Designing a minibinder against a phage tail protein

The target is a phage tail protein from Gammaproteobacteria.

Target sequence: MSTKITSSGSLDAGSLGRLPTKEGGTIHFGGYKREAVIGDNGVLGYTEIFESAPSIKVTITHSNSTDEKNIQNFVGENLTLSLNSGKKYTLMGAWTSDPLEVSIKDGQLDVLFVGTELIPL

Starting binder sequence: SLEELKEILKKKLKELFKEQDELFQELKKKVQEEGGSEEEKKALKELYKKMVIEYYIKMHEINNQ

A model of the two together, with the target as the first chain:
């Protein structure tokens, strides 16, 4: 019995299907942070401020079969990220966040998917 | 108690968001079936982002009441 270390993963992106991900990628779990509430006499207390939504960033191979419009229009669907370590995560209610940018030199594009909740399976 | 009220409000907010999501999925399906324009598809994304942002803002307000 050995510990499996994450080095790669596969992304099933709902109606987009399995995306041709390259190695790398990033999972942001999201959450809240506390910020001090400052008054005239110093710190009054703390509030919880929404820090960031959960997200998954991947790099995918770009080819003549890549449908950039469908990727850019992706909204309100779930993603499943399956890591080669055995870990799996579902990003609920996800959408493609930023306008897409294709790296011509490297034949790839980065896609940032943001969602409402990231659930370990 | 205040804690009990907060939990009731959070549950209600989650139910409202679920209802909004169901309506959103119906709208998304109609746009897809009718071959919606790129402008319509972009508007869908902006609508969903707004729904989610409002959900988080209201949840934050409940937690900090």
């Amino acid at each position: 019995m050995s510990t499996k270390i994450t080095s790669s993963g596969s992304l099933d992106a709902g109606s987009l299907g399995r995306l041709p991900t390259k190695e790398g990628g990033t999972i942001h779990f999201g959450g809240y942070k506390r910020e001090a509430v400052i008054g005239d006499n110093g710190v009054l207390g703390y509030t919880e401020i929404f820090e960031s939504a959960p997200s998954i960033k991947v790099t995918i191979t770009h080819s003549n079969s890549t449908d950039e419009k469908n990727i850019q229009n992706f909204v309100g669907e779930n993603l499943t990220l399956s890591l080669n370590s055995g870990k799996k995560y579902t990003l609920m209610g996800a959408w493609t966040s930023d306008p897409l940018e294709v790296s011509i030199k490297d034949g790839q594009l980065d896609v940032l998917f943001v969602g409402t909740e990231l659930i370990p399976l | 108690s205040l804690e009990e009220l907060k939990e009731i409000l959070k549950k209600k907010l989650k139910e409202l968001f679920k209802e909004q999501d169901e309506l959103f999925q119906e709208l998304k399906k109609k746009v897809q079936e009718e071959g919606g324009s790129e402008e319509e598809k972009k508007a869908l994304k902006e609508l969903y982002k707004k729904m989610v942002i409002e959900y988080y803002i209201k949840m934050h307000e409940i937690n900090n009441q």

Every structure and every effect on binding described here comes from computation, not from an experiment.

The first variant carries K41Y, and it is predicted to bind about as well as the starting design, our template. Binder Lys41, in helix 2, rests against target Asn73. The tyrosine cannot be placed reliably, so we cannot say whether it keeps that contact. The template stays as it is.

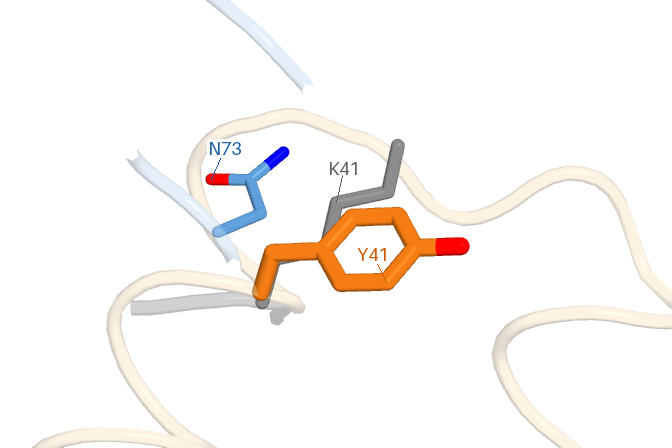
K41Y beside target Asn73, with the old side chain in gray, the new one in orange and the target in blue. Here and below, any dashes link polar atoms that lie close in one sampled model; the text goes by what most predictions agree on, which may be fewer bonds.

Our calculations indicate that Y48W is neutral toward complex formation. Binder Tyr48, in helix 2, lies across target Val75, Gly76, Gly93 and Trp95. Glycines leave backbone exposed, which can make a good seat for a flat ring. Tryptophan may use the same surface, but its modelled position is uncertain. Tyrosine stays.

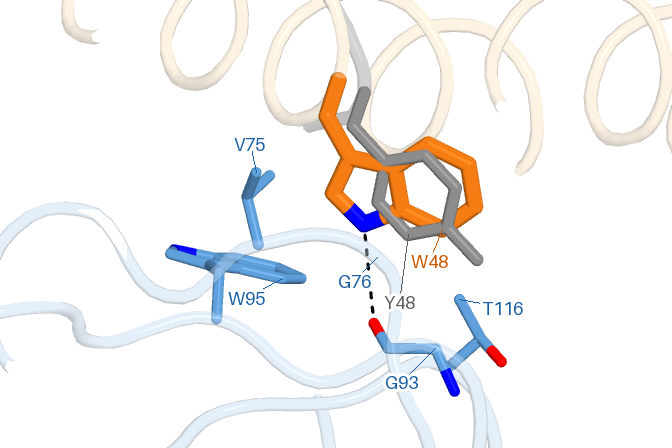
Y48W with target Val75, Gly76, Gly93, Trp95 and Thr116.

The predicted verdict on H60E is improved binding. Binder His60, toward the end of helix 2, packs against target Ile49, whereas the glutamate only grazes target Tyr32, Ile49 and Phe50. A flexible, negatively charged side chain may suit this site better than the ring, though such light contacts do not explain the gain. H60E enters the template.

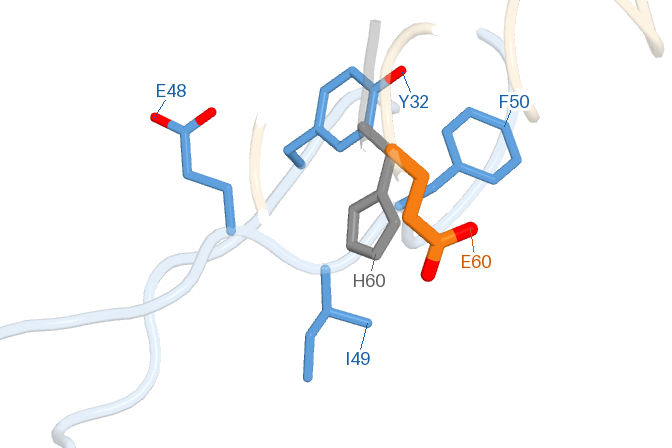
H60E with target Tyr32, Glu48, Ile49 and Phe50.

With K41Q, predicted binding is on par with the template. Glutamine lies against target Asn73 as binder Lys41 does, which suggests that the positive charge is dispensable here. Elsewhere, binder Glu38 loses its hydrogen bond to that asparagine, while binder Glu60 settles against target Tyr32 and Ile49. These shifts may offset each other. The edit is not kept.

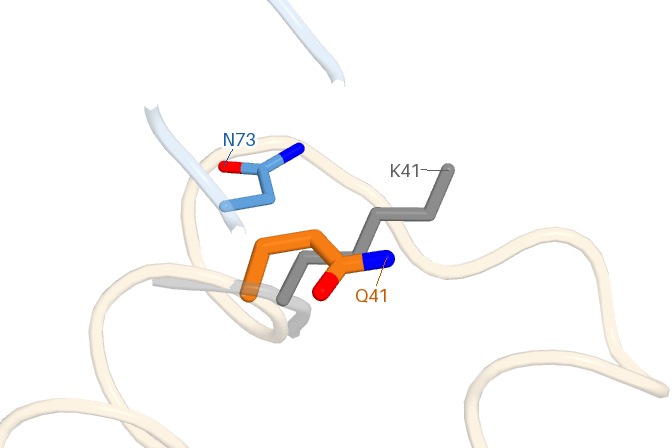
K41Q beside target Asn73.

The calculations indicate that E38W disfavors complex formation. Binder Glu38, early in helix 2, hydrogen-bonds to target Asn73, and the tryptophan has no dependable placement. It is tempting to blame a missing hydrogen bond, but K41Q loses that bond at no net cost. The added bulk or the removed charge may therefore matter too. Glutamate stays.

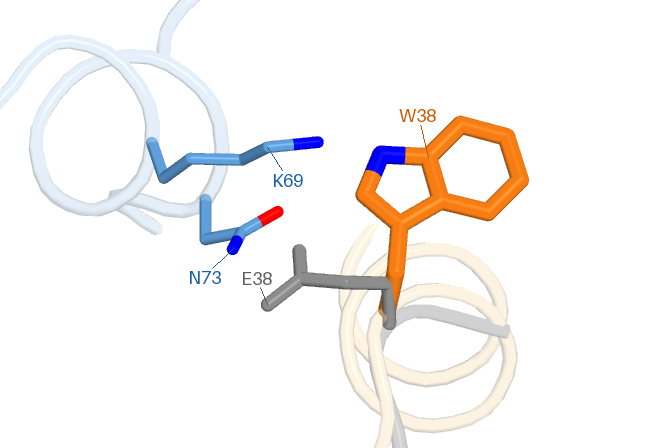
E38W, laid onto the earlier design's pose, with target Lys69 and Asn73.

For K10L, the computed verdict is unchanged binding. Binder Lys10, in helix 1, only brushes target Glu48, and leucine makes no lasting contact with the target. Although lysine and glutamate carry opposite charges, this pair seems too loosely associated to contribute much. The template keeps its lysine.

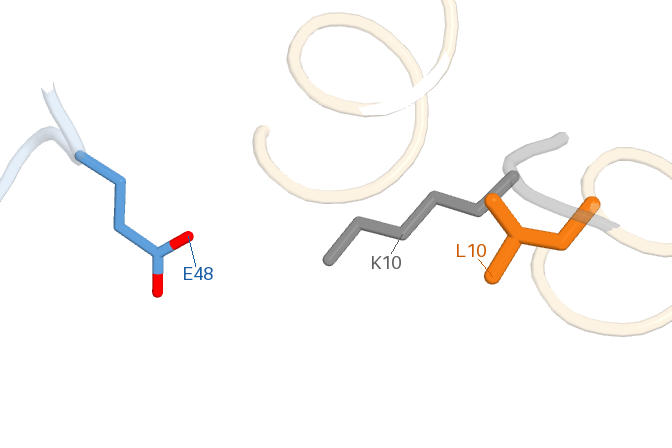
K10L near target Glu48.

The Y56L variant is predicted to bind more tightly than the template. Binder Tyr56, in helix 2, packs against target Phe50, Ala53 and Thr116 and hydrogen-bonds to the backbone of target Gly115 and Thr116. Leucine retains only the contact with target Ala53, so the contacts alone do not account for the result. Perhaps a smaller nonpolar side chain, which also favors helices, lets this segment sit more comfortably. Y56L is carried forward.

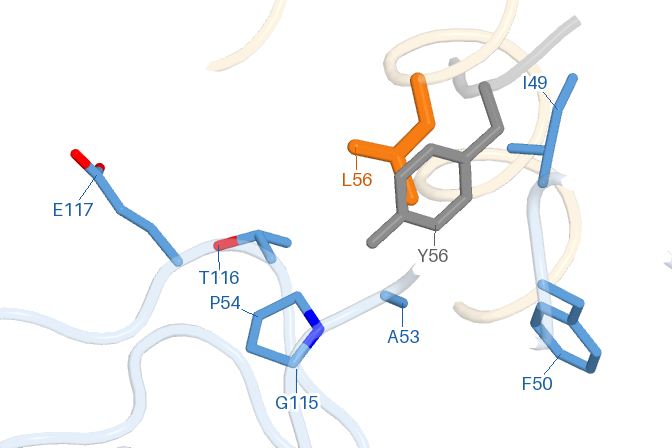
Y56L with target Ile49, Phe50, Ala53, Gly115 and Thr116 among the surrounding residues.

By our calculations, Y48F neither favors nor disfavors the complex. Phenylalanine covers target Val75, Gly76, Gly93 and Trp95, just as binder Tyr48 does. The edit removes only the hydroxyl group, so we can infer that the ring does most of the work. The template retains tyrosine.

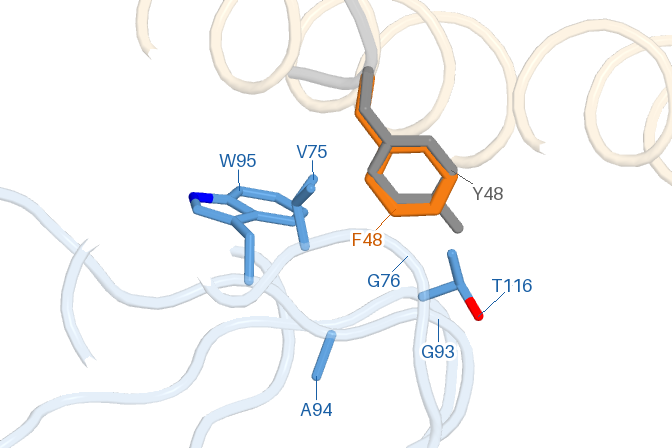
Y48F with target Val75, Gly76, Gly93, Ala94, Trp95 and Thr116.

The predicted verdict on Y48T is greatly reduced binding. There is no trustworthy placement for the threonine, so we must reason from chemistry. Its short, branched side chain probably cannot span the surface that binder Tyr48 covers between target Val75 and Trp95, and it is less at home in a helix. The edit is dropped.

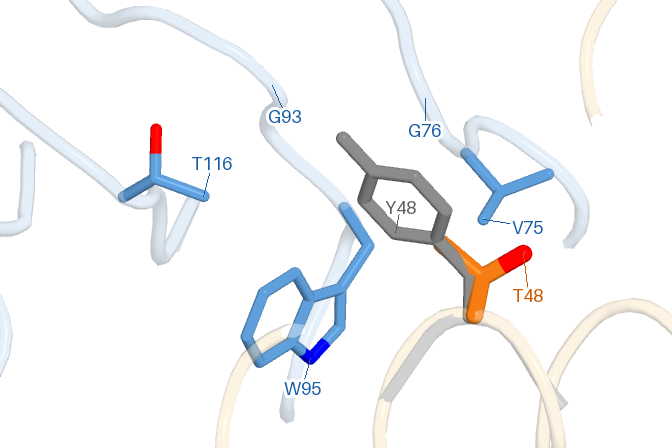
Y48T, laid onto the earlier design's pose, with target Val75, Gly76, Gly93, Trp95 and Thr116.

With F24L, the binder is expected to hold more loosely than the template. Binder Phe24 reaches from helix 1 to target Val75, while leucine has no consistent contact with the target. Both are hydrophobic, so the likely difference is the reach and breadth of the ring. Phenylalanine stays.

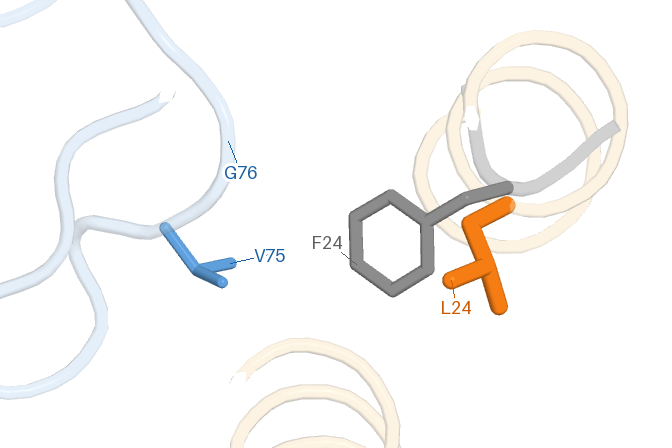
F24L beside target Val75 and Gly76.

Our calculations indicate that N63H favors complex formation. Binder Asn63, near the end of helix 2, hardly reaches target Tyr32, but histidine packs against it. The imidazole ring offers a broader face to an aromatic neighbor than a small amide does, which plausibly explains the gain. N63H joins H60E and Y56L in the template.

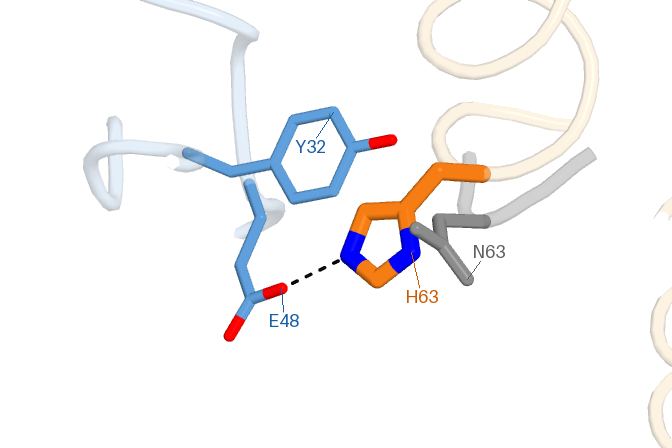
N63H with target Tyr32 and Glu48.

For I53A, the computed verdict is improved binding. Binder Ile53, in helix 2, makes no persistent target contact, yet the smaller alanine packs against target Tyr46 and Phe50. Binder Glu60 also gains contact with target Leu44, while binder Leu56 leaves target Ala53. A reasonable reading is that trimming the side chain to a methyl group lets the helix approach the target's aromatic rings. I53A is carried forward.

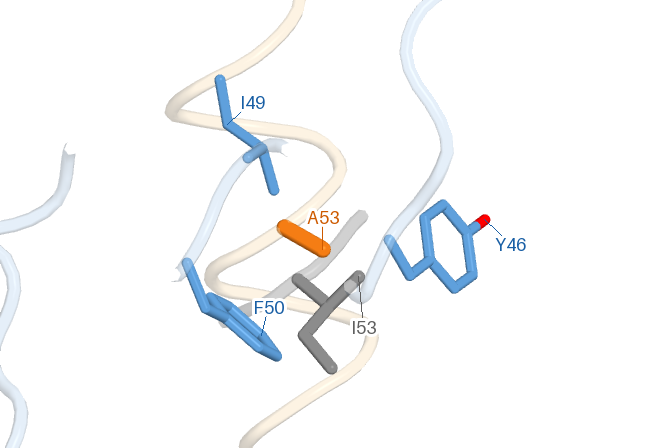
I53A with target Tyr46, Ile49 and Phe50.

The Y48M variant is predicted to bind far more loosely than the template, and it is set aside. Where the methionine lies is uncertain. It is long and nonpolar, but lacks the flat face that binder Tyr48 presents to target Val75, Gly76, Gly93 and Trp95. Since tryptophan and phenylalanine are tolerated while threonine and methionine are not, this site appears to need an aromatic ring.

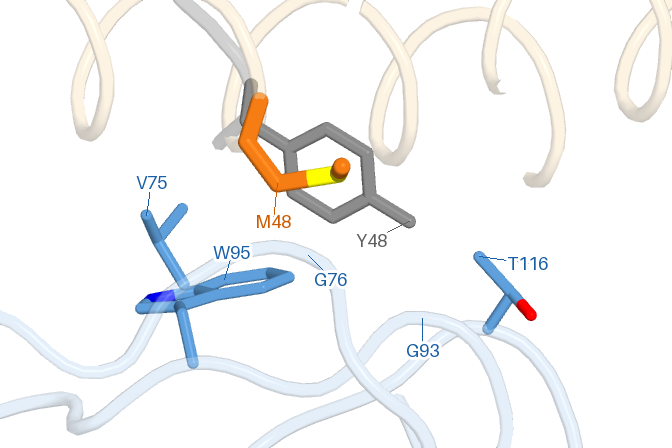
Y48M with target Val75, Gly76, Gly93, Trp95 and Thr116.

The calculations indicate that K49Q strongly disfavors complex formation. Binder Lys49, in helix 2, lies against target Phe50 and Trp95, and glutamine keeps only the tryptophan contact. Binder Ala53 also parts from target Tyr46 and Phe50, and binder Lys45 loses its salt bridge to target Asp98. New contacts from binder Leu56 and Glu60 to target Phe50, and a hydrogen bond from binder His63 to target Glu48, do not compensate. Lysine's long chain and positive tip both suit aromatic neighbors and may help seat the helix. Lysine stays.

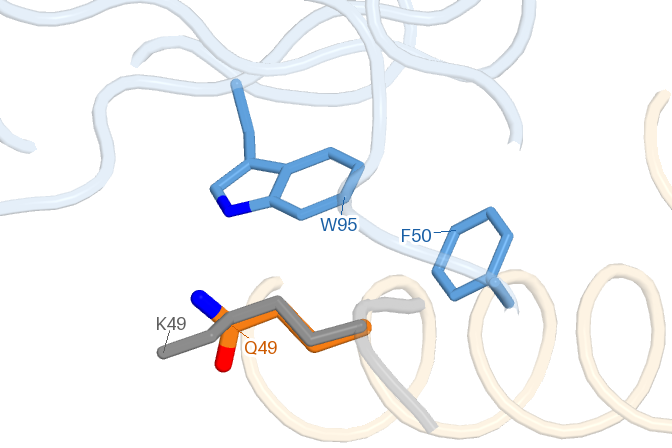
K49Q with target Phe50 and Trp95.

The predicted verdict on A53Y is reduced binding. Binder Ala53 touches target Tyr46 and Phe50, but tyrosine touches only the latter. Binder Lys49, Leu56 and Glu60 lose their packing against target Phe50, Ile49 and Leu44, respectively, although binder Leu56 regains target Ala53 and binder Lys28 gains packing against target Val75. As with the original isoleucine, bulk here seems to prevent a close fit. Alanine is retained.

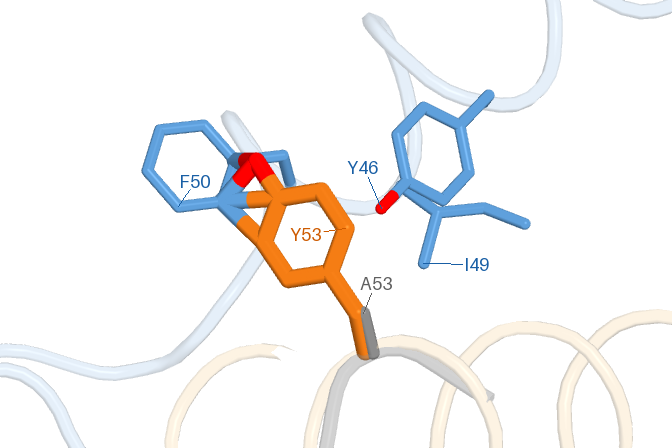
A53Y with target Tyr46, Ile49 and Phe50.

K41Y, now made on the current template, is predicted to bind far more loosely. Tyrosine rests against target Asn73 as binder Lys41 does, but binder Glu38 loses its hydrogen bond to that residue, binder Lys45 its salt bridge to target Asp98, and binder Lys49 its contact with target Phe50. In exchange, binder Lys28 and Glu60 pack against target Val75 and Phe50, respectively, and binder His63 hydrogen-bonds to target Glu48. The same edit is neutral in the starting design, so the ring may disturb a fit that the intervening edits have created. It is not kept.

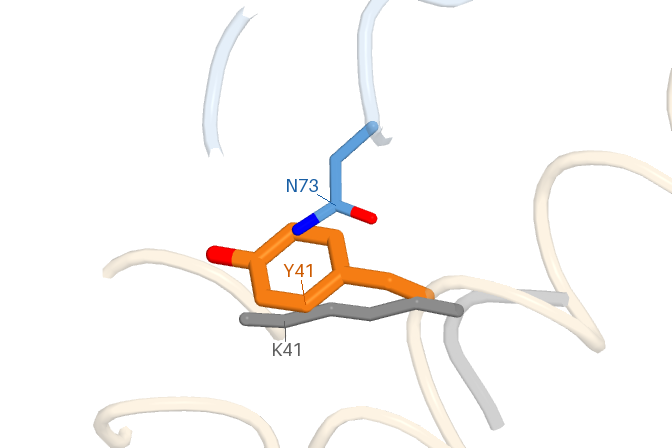
K41Y in the current template, beside target Asn73.

Our calculations indicate that D21M strongly disfavors the complex. Binder Asp21, in helix 1, has no stable contact with the target, and methionine only skims target Gly76 and Gly93. Binder Tyr48 gains a hydrogen bond to the backbone of target Gly93, but binder Lys49 loses target Phe50, and binder Ala53 loses both target Tyr46 and Phe50. The longer side chain may shift the binder enough to unseat helix 2. Aspartate stays.

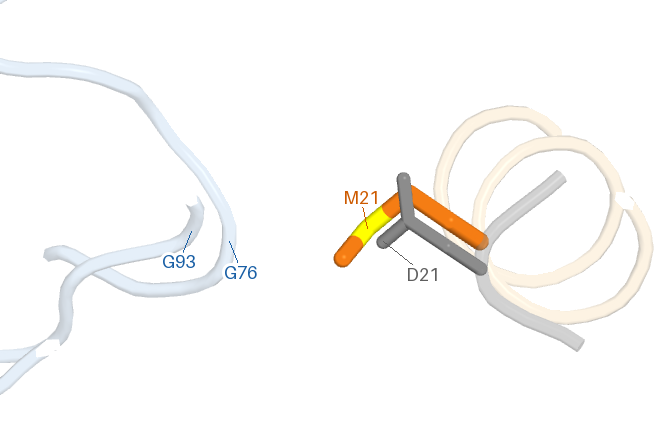
D21M near target Gly76 and Gly93.

The best design overall is I53A/Y56L/H60E/N63H, which is predicted to bind far better than the starting design and has a confidently modelled interface.

Final binder sequence: SLEELKEILKKKLKELFKEQDELFQELKKKVQEEGGSEEEKKALKELYKKMVAEYLIKMEEIHNQ

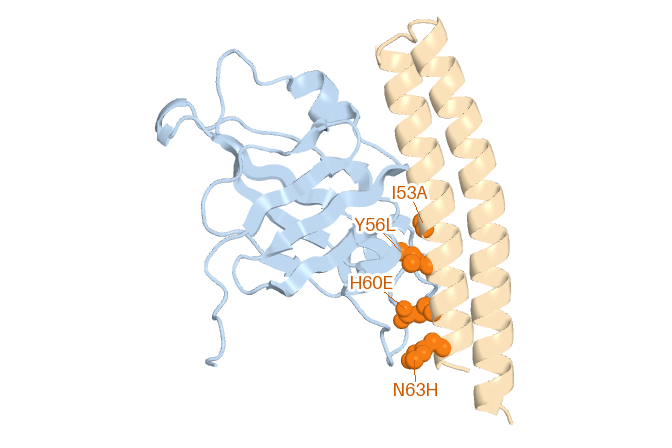
The whole final complex, with the target in pale blue, the binder in pale orange and the side chains of I53A/Y56L/H60E/N63H as orange spheres.

What, then, does this target want from a binder? Around target Val75, Gly76, Gly93 and Trp95, the predictions favor aromatic rings: tyrosine, phenylalanine or tryptophan at binder position 48, and phenylalanine over leucine at binder position 24. Polar contacts border this patch. Binder Glu38 hydrogen-bonds to target Asn73, and binder Lys14, Lys28 and Lys45 form salt bridges with target Glu117, Glu77 and Asp98, respectively, although no variant tests those lysines directly.

Farther along helix 2 of the binder, the predictions favor lysine at 49 against target Phe50 and Trp95, a small alanine at 53 against target Tyr46 and Phe50, and leucine at 56 against target Ile49. They also favor histidine at binder position 63, beside target Tyr32, and glutamate at binder position 60, which in the final model packs against target Tyr32, Lys33 and Leu44 and hydrogen-bonds to the backbone of that lysine.

The changes to avoid in the binder, according to the predictions, are removing the ring at 24 or 48, exchanging Lys49 for glutamine, and adding bulk at 21, 38 or 53, or at 41 once the other edits are in place. Several of these share a loss of packing between binder Lys49 and target Phe50, even when the edit lies some way off, so each edit should be judged by its effect on the whole interface.